Editing a nanobody against a Ferroglobus Roadblock/LAMTOR2 protein

The target, a Roadblock/LAMTOR2 domain-containing protein from Ferroglobus, or possibly one domain of it: MRSKIAGILEPIAEDEAIAGVVLYRIDGTLIYSKLKRDPKLVLALHNLEEQIKSMLYYIFTRNLKDSVIETADFRFDLRPISKTLVLGIIYYPSHYHKLDVDIKTIINNLRSYLF

The starting binder, a nanobody of 126 residues: EVQLVESGGGLVQPGGSLRLSCAASGRTDSLQIMAWFRQAPGQEREFVAGIVLLQGTTLYADSVRGRFTNSRDNSKNTLYLQMNSLRAEDTAVYYCAADSTFVLDEPSDPSEYEYWGQGTLVTVSS

This is the structural model for those sequences.
């Protein structure tokens, strides 16, 4: 099973409106990551590390459905895809109108592969 | 494009130590994983150690756990492999590898890495 997760998520990660895609286990363990080449994105993820961990904790303990962190440069959309996995989709807010990928279908494909 | 250059290889006695360096240059901002592989003559490339760049998490092959330490400097452009308690079976060409996609289940598969250095020879011999 070579990178089936990566193959399923690649269309999201390559979309012009998307800065990156991450998949977390609910305990904070990184399962998958692919980011565009952007030093601001790496810095933003570093600066938000504790906030992301806190959000994963609340998703688990409070059964949150969708959680969003938005900065000047990026929108971090954290979506539980199961009780133990959270998909993070990172958008460029200024490019939102250019979103071309069918995120819902790709998430359904990922669930079908994993569960 | 990303370029990787290894250094620090050489001849060392059993029980000795070496520190390998891998300098990364070019478009390194999107890298998600960096790793060391090694290849002895007549063998396939073998995963040695990796680092998940977003979280700093280190991964080790069982054969080197406790003896080798993977780390990187504050600039995050140089990966180090500290090799202690070296044995004859550690003799190999050591390669640095990197990729812009990380998947937890497959860091040991060489085909998952787009970028490779040219290698540095480590010889452990009396």
């Amino acid at each position: 099973m070579r990178s089936k997760i990566a193959g399923i998520l690649e269309p999201i990660a390559e979309d012009e409106a998307i800065a990156g895609v991450v998949l977390y286990r609910i305990d904070g363990t990184l399962i998958y990551s692919k980011l565009k080449r952007d030093p601001k994105l790496v810095l933003a993820l570093h600066n938000l590390e504790e906030q992301i961990k806190s959000m994963l904790y609340y998703i688990f303990t409070r059964n949150l459905k969708d959680s969003v962190i938005e900065t000047a440069d990026f929108r971090f959309d954290l979506r539980p895809i199961s009780k133990t996995l959270v998909l993070g989709i990172i958008y460029y807010p200024s490019h939102y109108h250019k979103l071309d990928v069918d995120i819902k279908t790709i998430i359904n494909n990922l669930r079908s592969y994993l569960f | 494009e990303v370029q990787l250059v290894e250094s620090g290889g050489g001849l060392v006695q059993p029980g000795g130590s070496l520190r390998l360096s891998c300098a990364a240059s070019g478009r390194t901002d999107s890298l998600q994983i960096m790793a060391w592989f090694r290849q002895a003559p007549g063998q396939e490339r073998e995963f040695v150690a990796g680092i998940v760049l977003l979280q700093g998490t280190t991964l080790y092959a069982d054969s080197v756990r406790g003896r080798f330490t993977n780390s990187r400097d504050n600039s995050k452009n140089t990966l180090y492999l500290q090799m202690n308690s070296l044995r004859a079976e550690d003799t190999a060409v050591y390669y640095c590898a990197a990729d812009s996609t990380f998947v937890l289940d497959e860091p040991s598969d060489p085909s998952e890495y787009e970028y490779w250095g040219q290698g540095t020879l480590v010889t452990v011999s009396s």

The site centres on the target strand from I31 to L35 and the adjoining L30. It also takes in the N-terminal M1 to S3, a loop carrying R37, and helix residues P39 and L45. The nanobody's CDR3 loop pairs backbone to backbone with the strand, CDR1 lies by R37, and CDR2 meets a patch of leucines.

All structures are models, and every effect on binding comes from a calculated interface score rather than an experiment. Numbering is sequential along each chain, with no antibody scheme. Each variant is built on, and compared with, the running best, initially the starting binder.

The first variant changes E to F at position 106 and E to M at 112. E106 lies against target R2 and S3, hydrogen bonding to the S3 backbone, while E112 forms a salt bridge with R2. Predicted binding is reduced. F106 rests on target M1 and S3, and M112 only grazes the N-terminus. Removing both acids beside the positive R2 may be the cost.

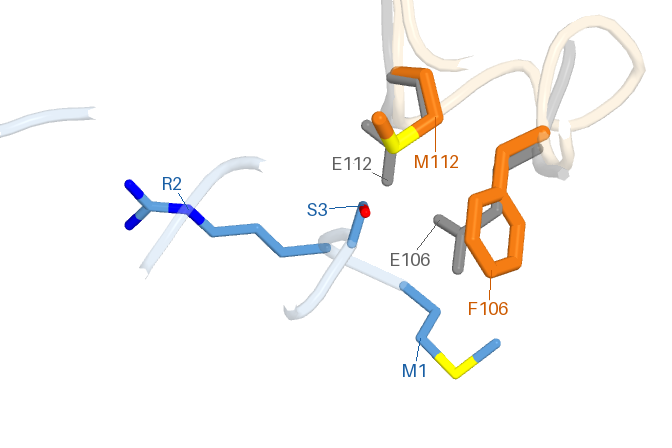
E to F at 106 and E to M at 112 by target M1, R2 and S3, with old side chains gray, new ones orange and target residues blue. These views use one predicted model apiece and draw its polar contacts as dashes; only those that persist from model to model count as bonds in the text.

Next come Q to I at position 32 and E to D at both 106 and 114. Q32 hydrogen bonds to target S33 and touches L35, E106 meets the N-terminus, and E114 has no lasting contact. Computed binding goes down sharply. No reliable complex emerges, so the cause is uncertain, although isoleucine cannot supply glutamine's side-chain hydrogen bond.

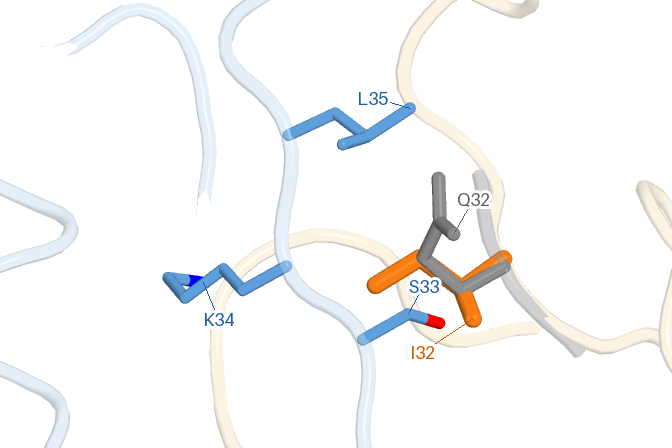
Q to I at 32, overlaid on the earlier design's pose, with target S33, K34 and L35.

Another variant makes F to I at position 102 and V to I at 103. F102 covers target L30 and I31 and shares a backbone hydrogen bond with S33, while V103 rests on Y32. The pair is predicted to impair binding severely. The binder cannot be placed with confidence. Both new residues are hydrophobic, so shape may matter along this strand.

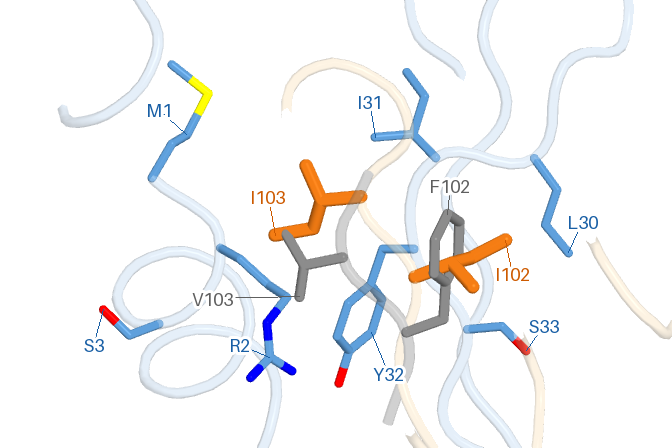
F to I at 102 and V to I at 103, with target M1 to S3 and L30 to S33.

D to I at position 29 is paired with F to E at 102. D29 touches target R37 and P39, and F102 sits on L30 and I31. Predicted affinity decreases greatly. The model gives no dependable arrangement, but a charge in place of a ring on nonpolar side chains is a plausible cause.

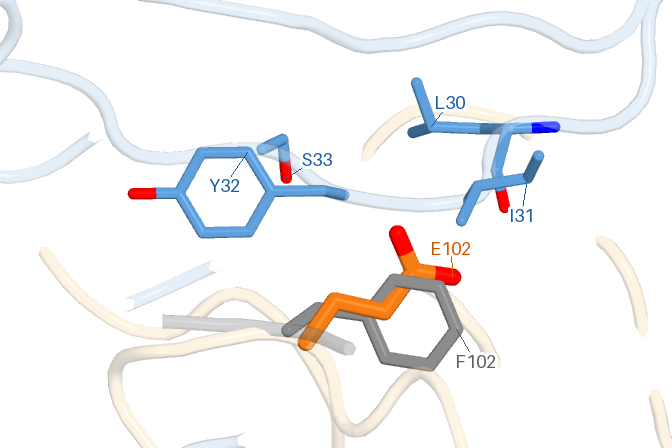
F to E at 102, with target L30, I31, Y32 and S33.

The following variant has R to E at position 27, E to V at 106 and S to Y at 111. R27 lies against the like-charged target R37, E106 bonds to the S3 backbone, and S111 has no steady partner. It is far inferior by the score. Removing a charge repulsion sounds helpful, but with no trustworthy model of the complex, the loss goes unexplained.

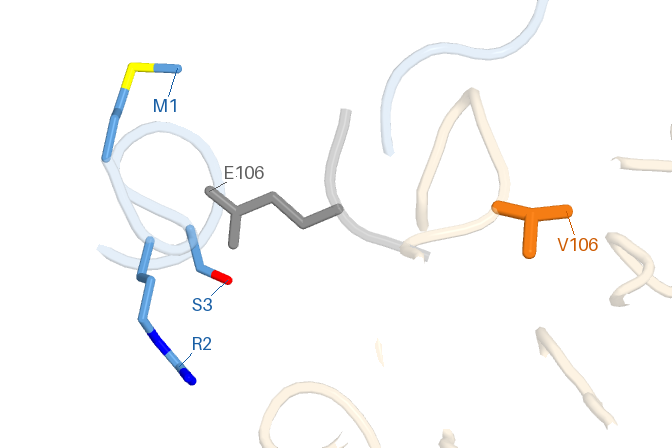
E to V at 106, overlaid on the earlier design's pose, with target M1, R2 and S3.

Now the edits are D to Q at position 29, S to D at 100 and F to Y at 102. D29 adjoins target R37 and P39, S100 hydrogen bonds to K34, and F102 lies along the strand. Predicted binding is essentially unchanged, so the starting binder stays. Q29 touches P39, D100 forms a salt bridge with R37, and Y102 keeps phenylalanine's contacts. A new salt bridge does not guarantee a net gain.

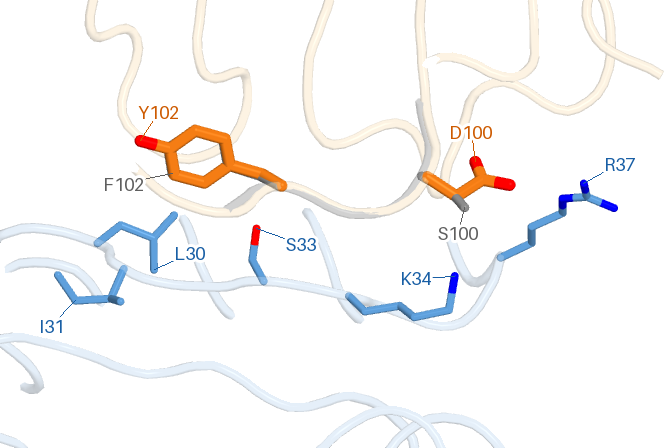
F to Y at 102 and S to D at 100, with target L30, I31, S33, K34 and R37.

Two of those positions change again, with D to F at 29, beside target R37 and P39, and S to E at 100, giving up the serine that bonds to K34. Predicted binding is improved, and this becomes the running best. F29 lies on target P39, while E100 rests against R37 in a salt bridge. Aromatic rings pack well on proline, and glutamate reaches further than aspartate, so either edit could be responsible.

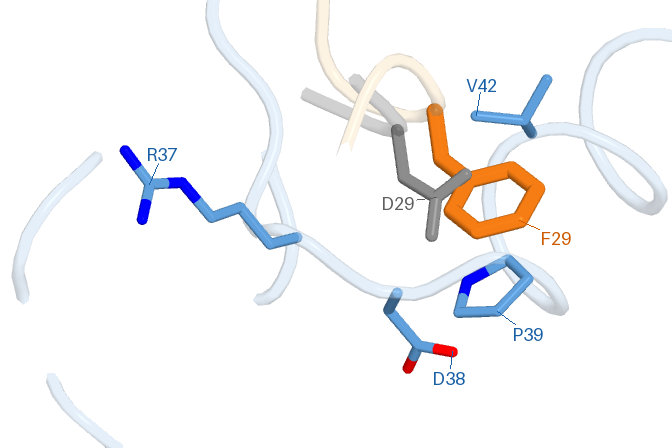
D to F at 29, with target R37, D38, P39 and V42.

R to M at position 27 comes with L to A at 104. R27 now only brushes target R37, while L104 touches I31 and pairs with its backbone. Computed binding goes up, and both edits are carried forward. M27 settles against R37 without a competing positive charge, which may help. A104 keeps both interactions with I31, suggesting that a large side chain is unnecessary there.

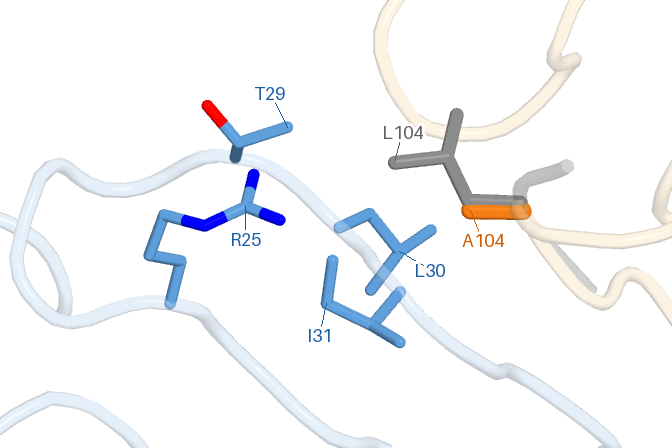
L to A at 104, with target R25, T29, L30 and I31.

The next edits are F to Q at position 29, Q to T at 55 and A to L at 104. F29 spans target R37 to P39, Q55 hydrogen bonds to the backbone of G28 and L30, and A104 pairs with I31. Predicted binding is greatly reduced. Q29 loses target D38, T55 touches L30 without the hydrogen bonds, and binder L54 loses target L35. Threonine may be too short, though the other edits also remove residues that arrived with earlier gains.

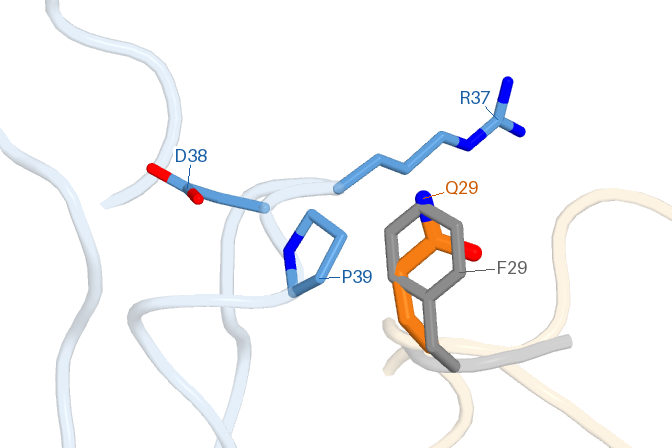
F to Q at 29, with target R37, D38 and P39.

F to I at position 102 returns, now with D to T at 105. F102 covers target L30 and I31, and D105 just reaches I5. Predicted affinity decreases steeply. I102 keeps the backbone bond to target S33 and touches L30 and Y32, but loses I31, while T105 has no steady contact. Both variants with I102 fare badly, suggesting that a branched side chain substitutes poorly for the ring.

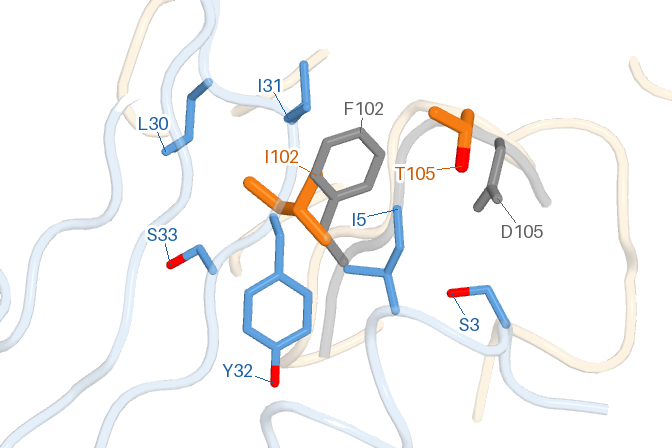
F to I at 102 and D to T at 105, with target S3, I5 and L30 to S33.

Further along CDR3 come P to Y at position 107, S to A at 111 and E to D at 112. P107 has no stable target contact, S111 now hydrogen bonds to the backbone of target M1, and E112 touches R2 and bonds to the S3 backbone. The variant is superior by the score and becomes the running best. Y107 and A111 have no steady partners, and D112 only skims target M1 and R2, so the contacts do not explain the gain.

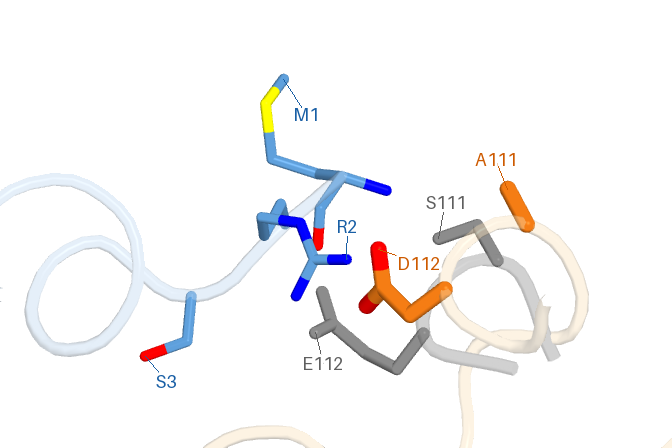
E to D at 112 and S to A at 111, with target M1, R2 and S3.

F to Y at position 102 is then combined with E to A at 106. F102 lies on target L30 and I31, and E106 now touches just S3. Computed binding stays about level, and neither edit is kept. Both new residues preserve the old contacts. Position 102 appears to accept either ring, and the charge at 106 seems dispensable in this setting.

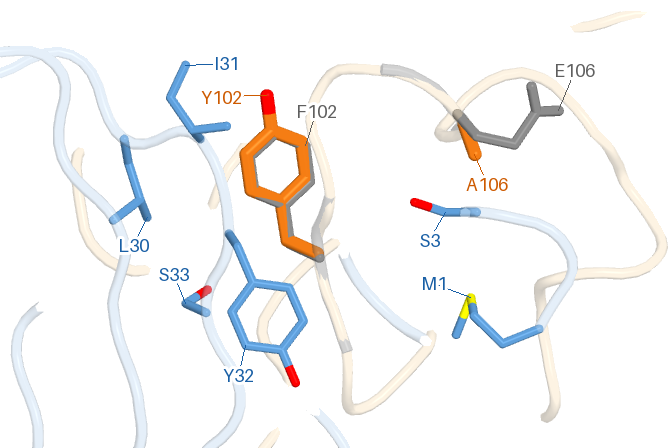
F to Y at 102 and E to A at 106, with target M1, S3 and L30 to S33.

Q to L at position 32 accompanies D to E at 109. Q32 hydrogen bonds to target S33, and D109 to the M1 backbone. These edits are predicted to impair binding strongly. L32 lies along target S33 to L35, but both hydrogen bonds vanish, and binder F102 loses target I31. Both variants with a hydrophobic residue at 32 suffer, hinting that its polar group matters, though neither isolates the edit.

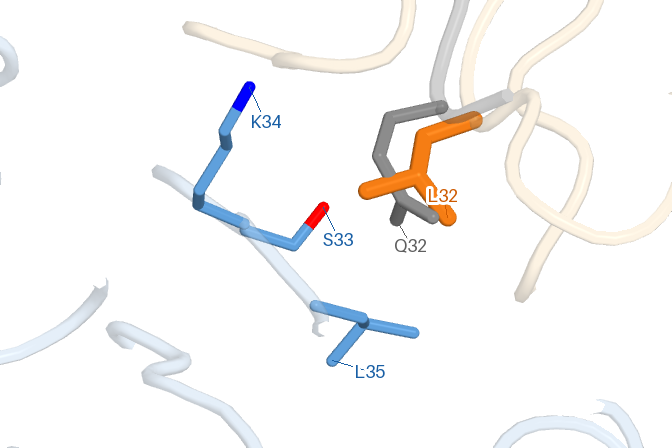
Q to L at 32, with target S33, K34 and L35.

Next are S to N at position 30 and L to F at 54. S30 touches target R37, while L54 nestles among target L30, L35 and L45. Computed binding goes down a long way. N30 gains a hydrogen bond to the target L35 backbone, and F54 reaches V22 and Y24 but leaves L35. Binder F29 also loses target R37 and D38. The larger side chains may disturb a close fit despite their new contacts.

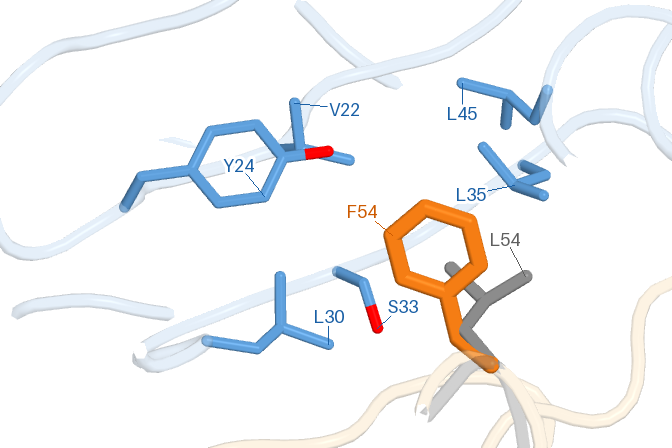
L to F at 54, with target V22, Y24, L30, S33, L35 and L45.

Another variant carries L to I at position 54, E to G at 100 and A to V at 104. L54 fills the target's leucine patch, E100 pairs with R37, and A104 bonds to I31. It is markedly inferior by the score. V104 keeps its contacts, but the salt bridge is gone and I54 reaches only target L30. As with phenylalanine, the shape at 54 may fit the patch less well than leucine does.

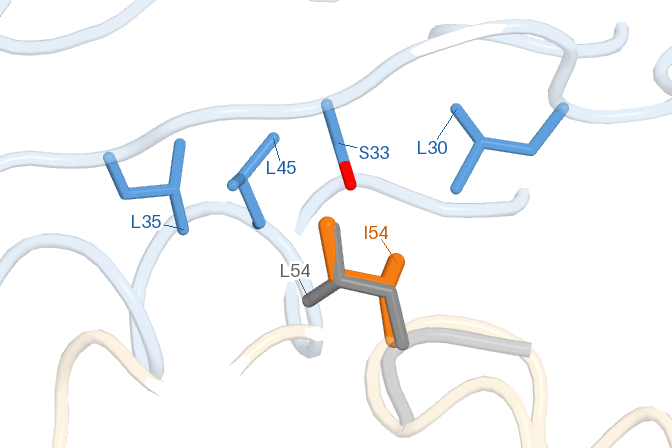
L to I at 54, with target L30, S33, L35 and L45.

Within CDR3, the edits are now E to V at position 100, T to G at 101 and A to P at 104. E100 pairs with target R37, T101 rests on Y32 and hydrogen bonds to K34, and A104 bonds to the I31 backbone. Predicted binding is drastically reduced. No convincing complex is found. Proline lacks a backbone NH and could disrupt the strand pairing, while the other edits remove polar partners for R37 and K34.

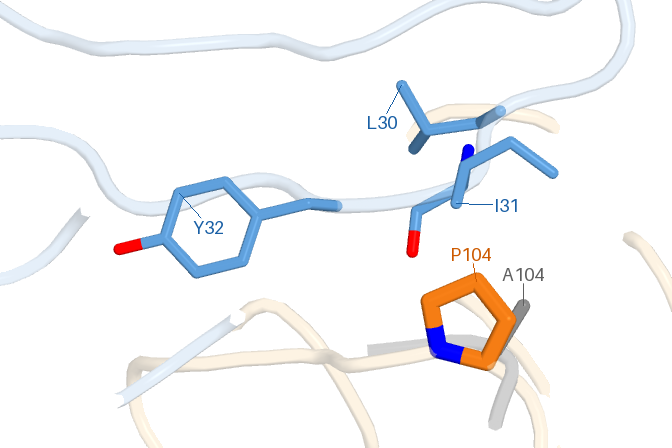
A to P at 104, overlaid on the earlier design's pose, with target L30, I31 and Y32.

S to D at position 30 joins Q to S at 55 and E to A at 100. S30 touches target R37, Q55 bonds to the G28 and L30 backbone, and E100 holds the salt bridge to R37. Predicted affinity decreases. D30 takes over the salt bridge, but S55 has no lasting contact, A100 hardly reaches the target, and binder F29 loses target R37 and D38. The relocated charge apparently cannot offset these losses.

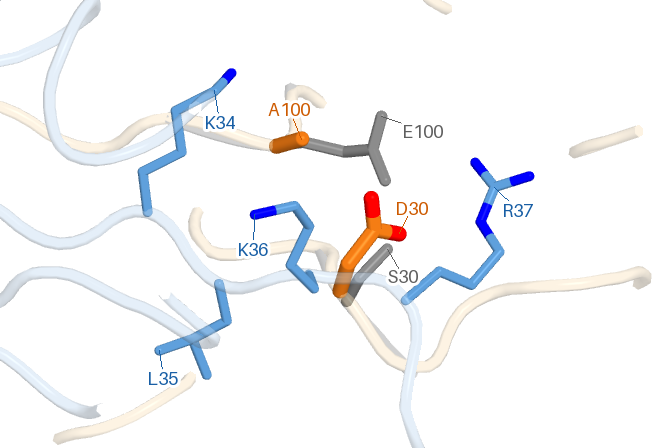
S to D at 30 and E to A at 100, with target K34, L35, K36 and R37.

The best design overall carries M27, F29, E100, A104, Y107, A111 and D112. Its predicted binding is greatly improved over the start, and its interface is modelled with confidence.

Its sequence: EVQLVESGGGLVQPGGSLRLSCAASGMTFSLQIMAWFRQAPGQEREFVAGIVLLQGTTLYADSVRGRFTNSRDNSKNTLYLQMNSLRAEDTAVYYCAADETFVADEYSDPADYEYWGQGTLVTVSS

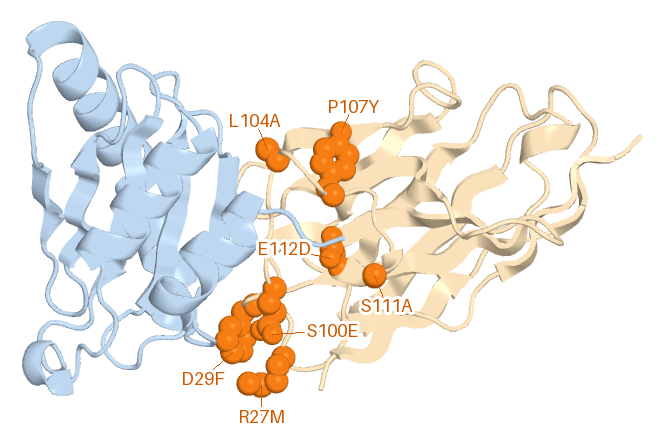
The final complex, with the target pale blue, the binder pale orange and side chains that differ from the start as orange spheres.

The predictions favor a binder whose CDR3 pairs with the target strand through the backbone at positions 102 and 104. They favor phenylalanine or tyrosine at 102 over target L30 and I31, and alanine suffices at 104. Leucine at 54 suits the target's leucine patch, while glutamines at 32 and 55 supply hydrogen bonds to target S33 and to the G28 and L30 backbone. Around target R37 and P39, the preferred combination is phenylalanine at 29, glutamate at 100 and an uncharged residue at 27.

The predictions argue against isoleucine or a charge at 102, proline at 104, reshaping 54, shortening 55, making 32 hydrophobic, and replacing both acids at 106 and 112 with hydrophobic residues. Because every variant combines edits, each preference is an inference that a single substitution would need to test.